# A minibinder against an ATP synthase delta/epsilon subunit

The target was a flowering-plant (Mesangiospermae) protein containing the N-terminal domain of the ATP synthase F1 delta/epsilon subunit.

Target sequence: MQILLVDMVIVPATTGQMGVLPGHVATIAELKPGVLSVHEGNDVTKYFVSSGFAFIHGNSVADIVAVEAVPVDRIDVNLVQKGLQDFTQKLNSASTDLEKAEAQIGVDVHSALNSALTG

Starting binder sequence: NNSSIILLYFAKLAQGALIRAIEEGRITIEQAKELFKEFLRQMYAVVNDDSLSDDEKRERGQEVFDRLEELLR

This is the structural model for those sequences.
Amino acid sequence: MQILLVDMVIVPATTGQMGVLPGHVATIAELKPGVLSVHEGNDVTKYFVSSGFAFIHGNSVADIVAVEAVPVDRIDVNLVQKGLQDFTQKLNSASTDLEKAEAQIGVDVHSALNSALTG
Amino acid sequence: NNSSIILLYFAKLAQGALIRAIEEGRITIEQAKELFKEFLRQMYAVVNDDSLSDDEKRERGQEVFDRLEELLR
Repeated sequence: MQILLVDMVIVPATTGQMGVLPGHVATIAELKPGVLSVHEGNDVTKYFVSSGFAFIHGNSVADIVAVEAVPVDRIDVNLVQKGLQDFTQKLNSASTDLEKAEAQIGVDVHSALNSALTG
Repeated sequence: NNSSIILLYFAKLAQGALIRAIEEGRITIEQAKELFKEFLRQMYAVVNDDSLSDDEKRERGQEVFDRLEELLR
């Protein structure tokens, strides 16, 4: 997903929410699951992104390369809450390192999704 | 679903490997972008292949990640 920066994009970086304005120096931000907000005049468009990068270019372009980018208004809160319950149970009963790692990812993503829908 | 979790598991590994390679000066940021885009393309092909079991998807995903690591050496 490529964004021409007119006003601002706010990305959910691992270091915290990061605001990117036109003319920002070239940089890379590691994304965590969370809400990416695109501000264009009075319009704000919100996407949930899973994991990936924001590649900020010096020519006022942000290139978002993430596993998933979904408009927040398309997300079904009931499926999110069910997923959070299911992966929490998986994490609590996980026995191998792989099972624990996968369950933790499920919990982290669905927790971030739940926060995006309730916050 | 397990296919999405499998993709995310390997995507996290790829994030770490690419950041380390950038920090160590082995690749540029532009190279990291192209490598990550190709990594995701290959991973989507694996996890969307309905003929593969979850364990086969994990095995193939490991191969995709190993190829990425080879490019970062």

Every structure and binding effect described here was predicted by computation, not measured.

## Around the target's S51 and D63

Relative to the starting design, the first reference, A11→D in binder helix 1 left the predicted interaction about as strong. Alanine had only grazed target V67, whereas aspartate packed against it and hydrogen-bonded to target S51. Binder Q15 lost contacts with target S51 and L31, perhaps cancelling the benefit, and the change was dropped.

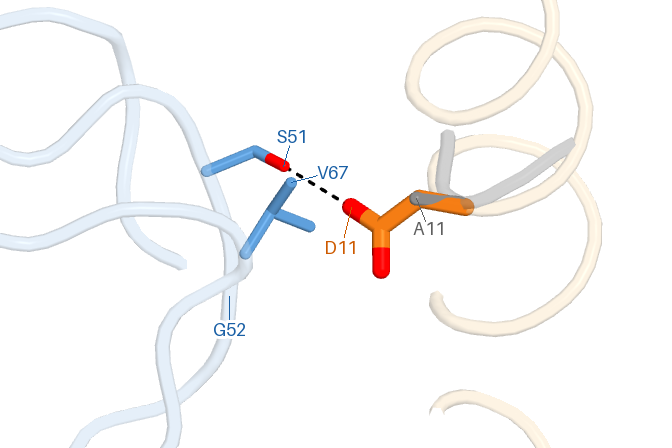
A11→D with target S51, G52 and V67, showing the old side chain in gray, the new one in orange and target residues in blue. Throughout, dashed lines are the polar contacts of just the one model drawn; some don't hold up in repeat predictions, and the text doesn't count them.

For the variant combining K33→E and Y44→R in helix 2, the computed result was a gain, and it became the reference. Tyrosine had hydrogen-bonded to the backbone of target V67; arginine, with several donors, reached that of A66 too. Glutamate kept lysine's contact with target F55 but replaced a salt bridge to target D63 with a like-charge pairing. Neither change could be credited separately.

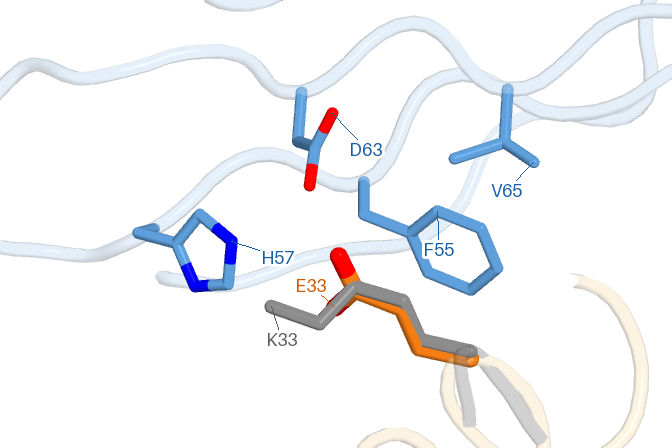
K33→E with target F55, H57, D63 and V65.

Predicted binding after Q15→M in helix 1 was stronger, and methionine was carried forward. It gave up glutamine's hydrogen bonds to the backbone of target L31 and G52 but still lay against target E30, G52 and F53. A flexible, nonpolar chain may have suited this partly aromatic surface. Binder S4, L8 and A11 also gained contacts with target E68, S50 and V67, respectively.

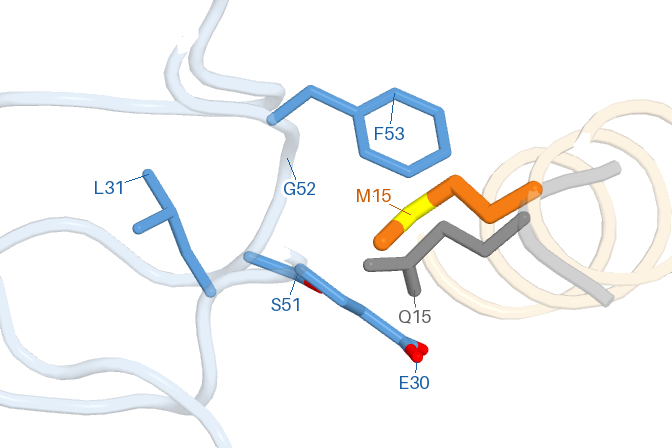
Q15→M with target E30, L31, S51, G52 and F53.

## Helix 2 and the target's strands

With the binder changes E24→S and E30→D, modelled binding held steady, so the reference stayed. Position 24, in helix 1, had no steady target contact in either form, and the aspartate in helix 2 merely brushed target H57. Both sites appeared peripheral.

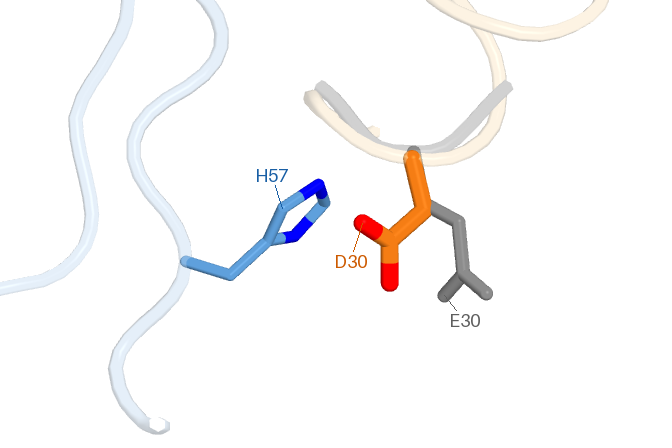
Binder E30→D with target H57.

The predicted outcome for E33→I, compared with the reference, was a large loss. In the reference model, glutamate touched target F55 and D63 and hydrogen-bonded to target H57. Isoleucine kept only F55, while binder A11 and L40 lost contact with target V67. Despite the neighbouring negative charge, a long polar side chain seemed to suit this site better than a branched hydrocarbon.

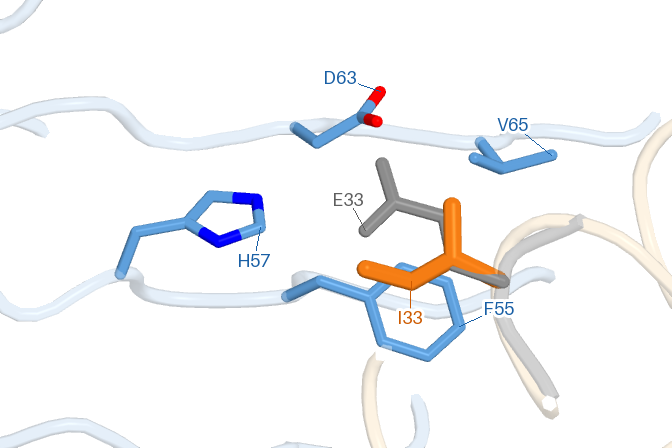
E33→I with target F55, H57, D63 and V65.

Relative to the reference, L40→I in helix 2 made the computed interaction weaker. Leucine had rested on target V67, which isoleucine scarcely reached, and binder A11 lost that contact too. Moving the branch nearer the backbone probably spoiled the fit.

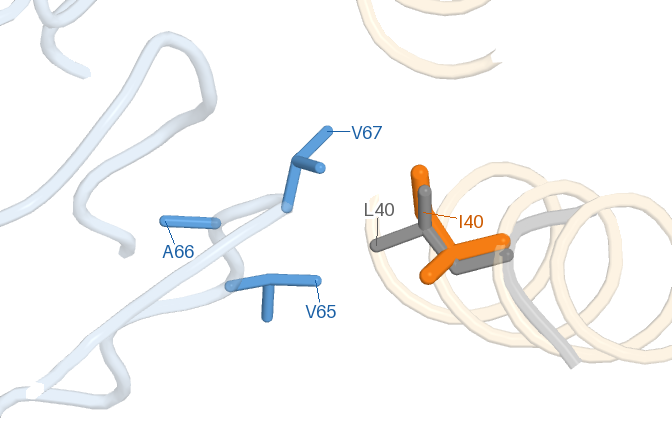
L40→I with target V65, A66 and V67.

For the F36→W variant, also in helix 2, the prediction was a gain, making it the new reference. Tryptophan retained phenylalanine's contacts with target G52, F53 and V65, extended to F55 and V67, and hydrogen-bonded to the V65 backbone. Its larger ring and NH donor plausibly suited a hydrophobic surface with exposed backbone, even though binder A11, I29 and L40 each gave up some packing.

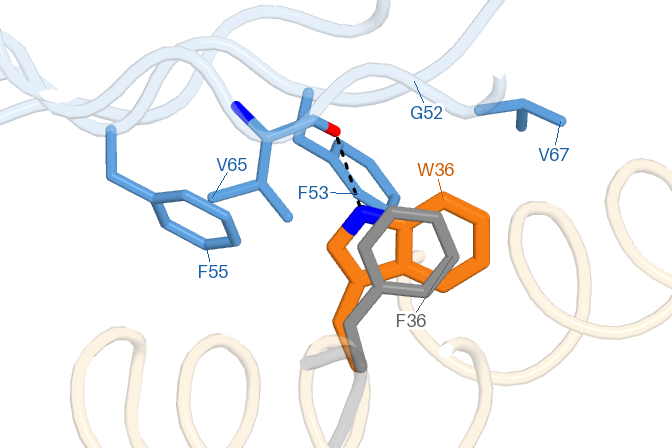
F36→W with target G52, F53, F55, V65 and V67.

Modelled binding after L40→F was much weaker. Leucine by now only skimmed target V65, A66 and V67, and phenylalanine packed against all three. However, binder W36 lost target G52 and V67, and binder L8 lost target S50, suggesting that the added ring disturbed more valuable packing.

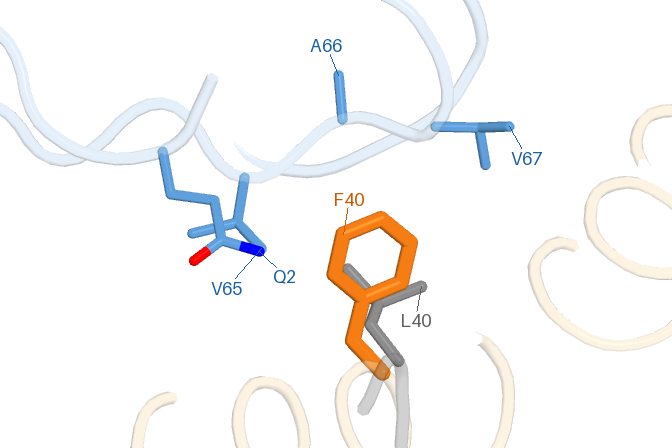
L40→F with target Q2, V65, A66 and V67.

With R44→F, predicted binding weakened sharply. Phenylalanine lay against target V67 but could not replace arginine's hydrogen bonds to the A66 and V67 backbone, the likely cause of the loss. The contacts of binder S4 with target E68 and binder W36 with target V67 also disappeared.

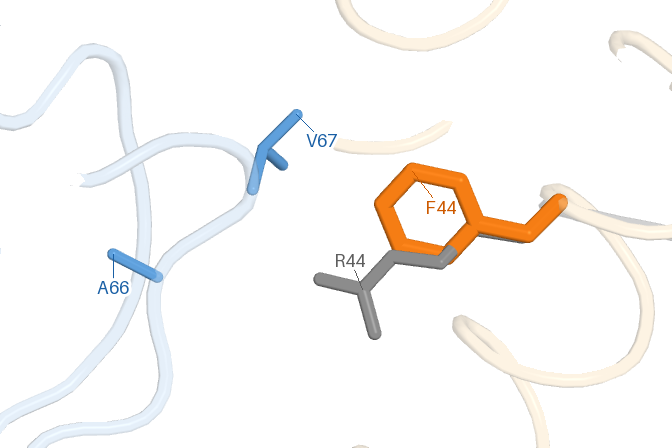
R44→F with target A66 and V67.

## Around the target's F53 and F55

The computed outcome for L18→E in helix 1 was a loss against the reference. Both side chains packed on target F53, so the contacts alone did not explain it. Placing a charge against an aromatic ring without a partner may have been costly.

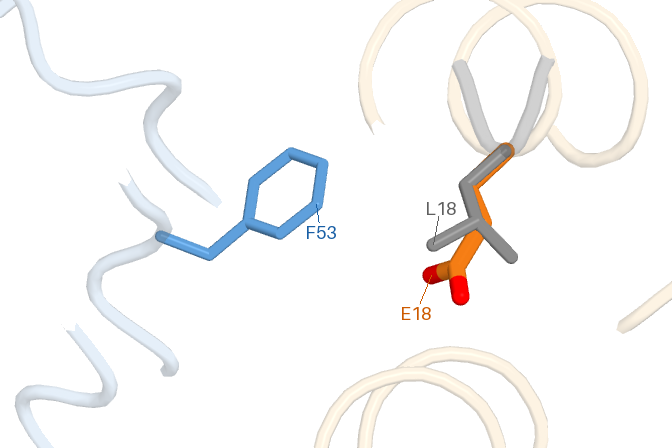
L18→E with target F53.

Relative to the reference, M15→Y made the predicted interaction far weaker. Tyrosine hydrogen-bonded to target E30 and still touched F53, but lost methionine's packing on target S51 and G52. Binder W36 also parted from target V67. The rigid ring apparently could not settle where the slimmer glutamine and methionine had.

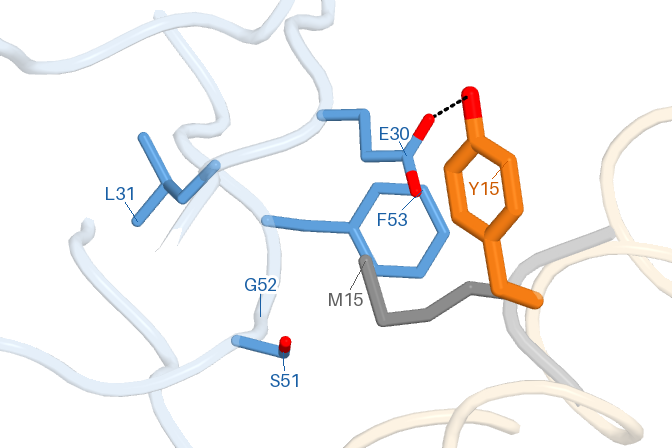
M15→Y with target E30, L31, S51, G52 and F53.

For the variant pairing I29→L with A32→V in helix 2, the modelled result was a loss. Leucine kept isoleucine's contact with target I28 but not T27, while valine packed on target F55, which alanine had hardly reached. The lost contact or valine's poorer helix-forming tendency could have been responsible; the two changes were not separated.

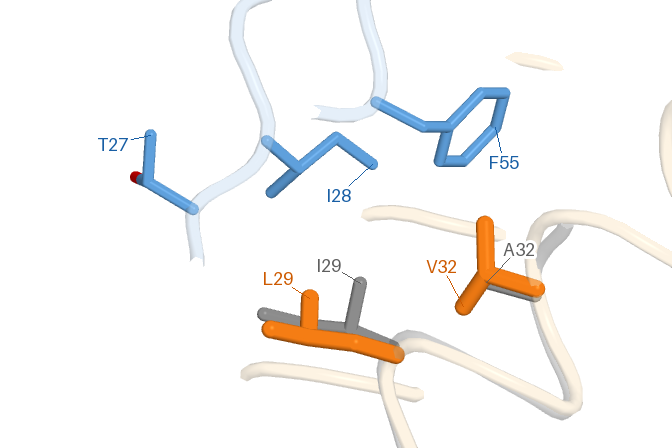
I29→L and A32→V with target T27, I28 and F55.

## The target's V67–E68 loop, nearby helices and acidic sites

Predicted binding after S4→H in helix 1 together with R44→F was weaker. Histidine kept serine's hydrogen bond to target E68 and added packing there, while phenylalanine again forfeited the bonds to the target's A66 and V67 backbone. The loss was milder than with R44→F alone, hinting at partial compensation, but histidine was never tested by itself.

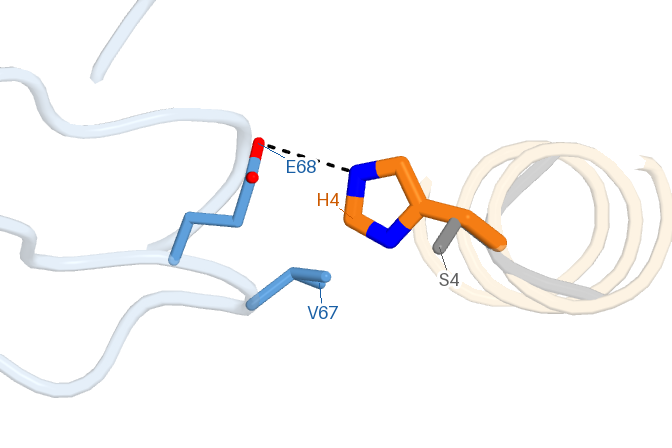
S4→H with target V67 and E68.

With E33→R and the helix 3 change R58→E, computed binding weakened. Arginine 33 formed a salt bridge with target D63, but position 58 exchanged its salt bridge with target E102 for a like-charge pairing. That reversal may have outweighed the new bridge, although nothing showed that a positive charge at 33 was helpful.

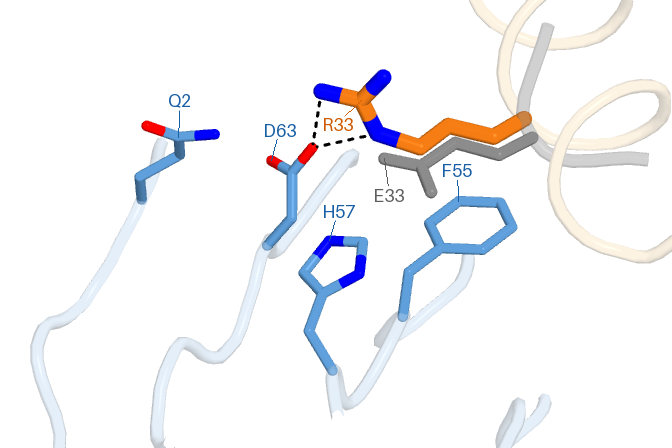
E33→R with target Q2, F55, H57 and D63.

The predicted outcome for L8→F in helix 1 was a heavy loss relative to the reference. Phenylalanine kept leucine's contacts with target S50, V67 and I105 and added E68 and V109. Yet binder S4 lost its hydrogen bond to target E68, and binder W36 lost target V67, suggesting that the ring was too bulky.

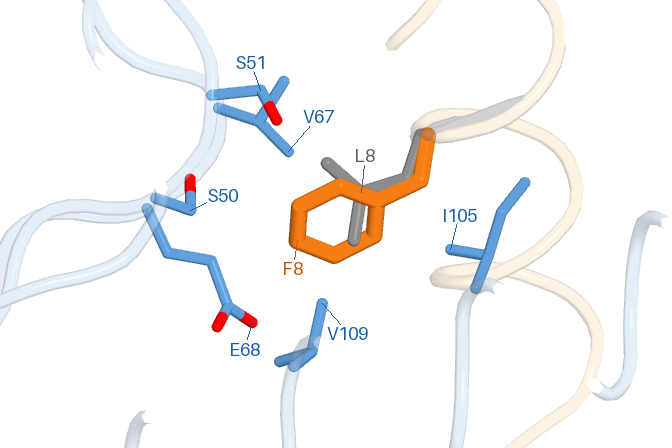
L8→F with target S50, S51, V67, E68, I105 and V109.

Relative to the reference, L8→R made the modelled interaction much weaker. Arginine formed a salt bridge with target E68 and reached V109, but left S50, and the same binder S4 and W36 contacts vanished. Both replacements thus pointed to a size limit, here possibly compounded by a charge among the target's V67, I105 and V109.

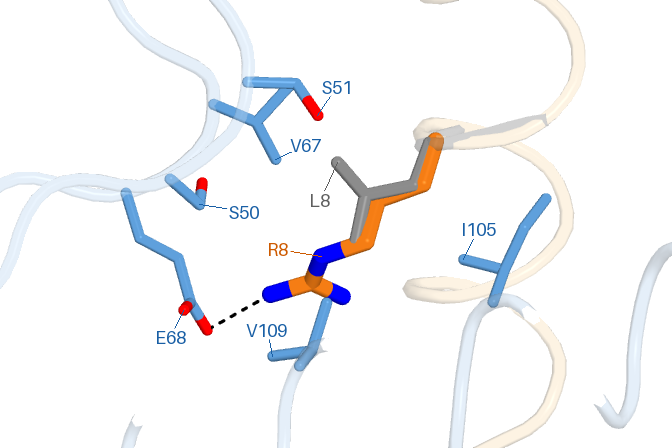
L8→R with target S50, S51, V67, E68, I105 and V109.

For the R58→L variant, the prediction was a loss relative to the reference. Leucine packed on target L98 but gave up the salt bridge to target E102. Together with the earlier charge reversal, this suggested that the ion pair was worth keeping.

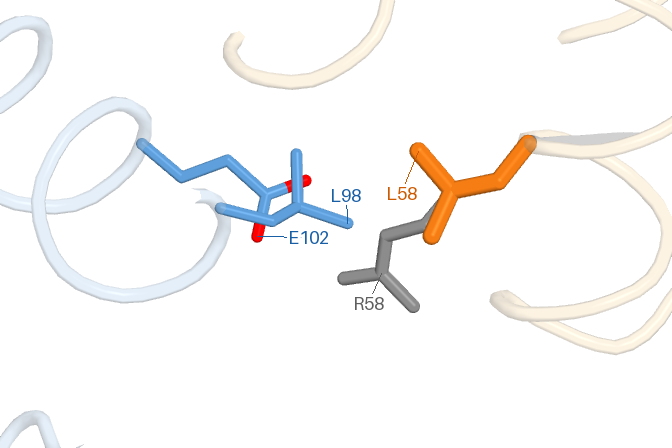
R58→L with target L98 and E102.

Computed binding after A11→Y was far weaker. Tyrosine packed on target V67, which alanine only grazed, but binder L7, L8 and Y9 lost contacts with target V67, S50 and I105, respectively. Since the smaller aspartate had been tolerated in the starting design, the ring probably pushed helix 1 out of place.

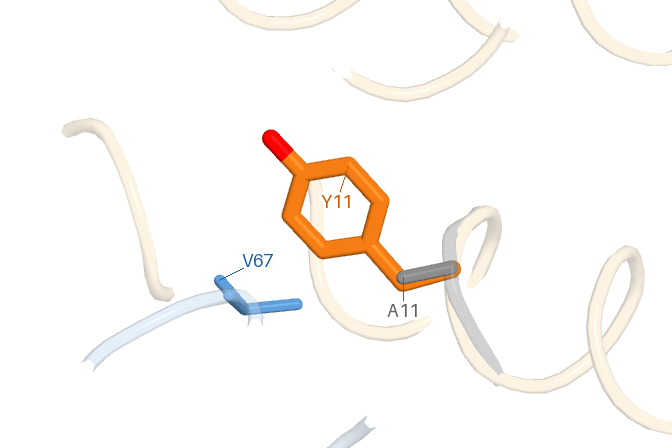
A11→Y with target V67.

## The interface as a whole

The best design was the F36→W variant, which also carried Q15→M, K33→E and Y44→R. It was predicted to bind far better than the starting design, with a confidently modelled interface.

Final binder sequence: NNSSIILLYFAKLAMGALIRAIEEGRITIEQAEELWKEFLRQMRAVVNDDSLSDDEKRERGQEVFDRLEELLR

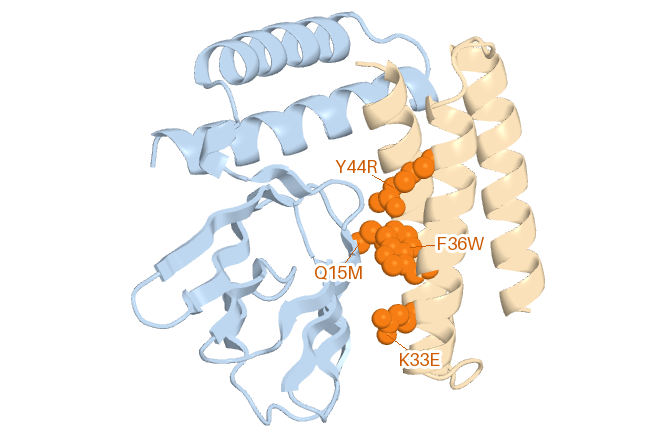
The final complex, with the target in pale blue, the binder in pale orange and side chains that differ from the start as orange spheres.

The predictions favored closely fitted nonpolar side chains over the target's G52, F53, F55, V65 and V67: tryptophan at binder position 36, flexible methionine at 15, and leucine at 8, 18 and 40. Binder I5 and Y9 covered the target's helices and I19 lay on target F53, though these were never varied.

Among polar groups, the predictions favored arginine at binder position 44 for the target's A66–V67 backbone, arginine at 58 opposite target E102, and glutamate over isoleucine at 33. Binder S4 and K37 supplied partners for target E68 and D63.

They disfavored aromatic rings at binder positions 8, 11, 15 and 40, phenylalanine at 44, arginine at 8 and glutamate at 18. Extra contacts at one position repeatedly failed to pay when the surrounding packing was lost, most often that of binder W36 on target V67.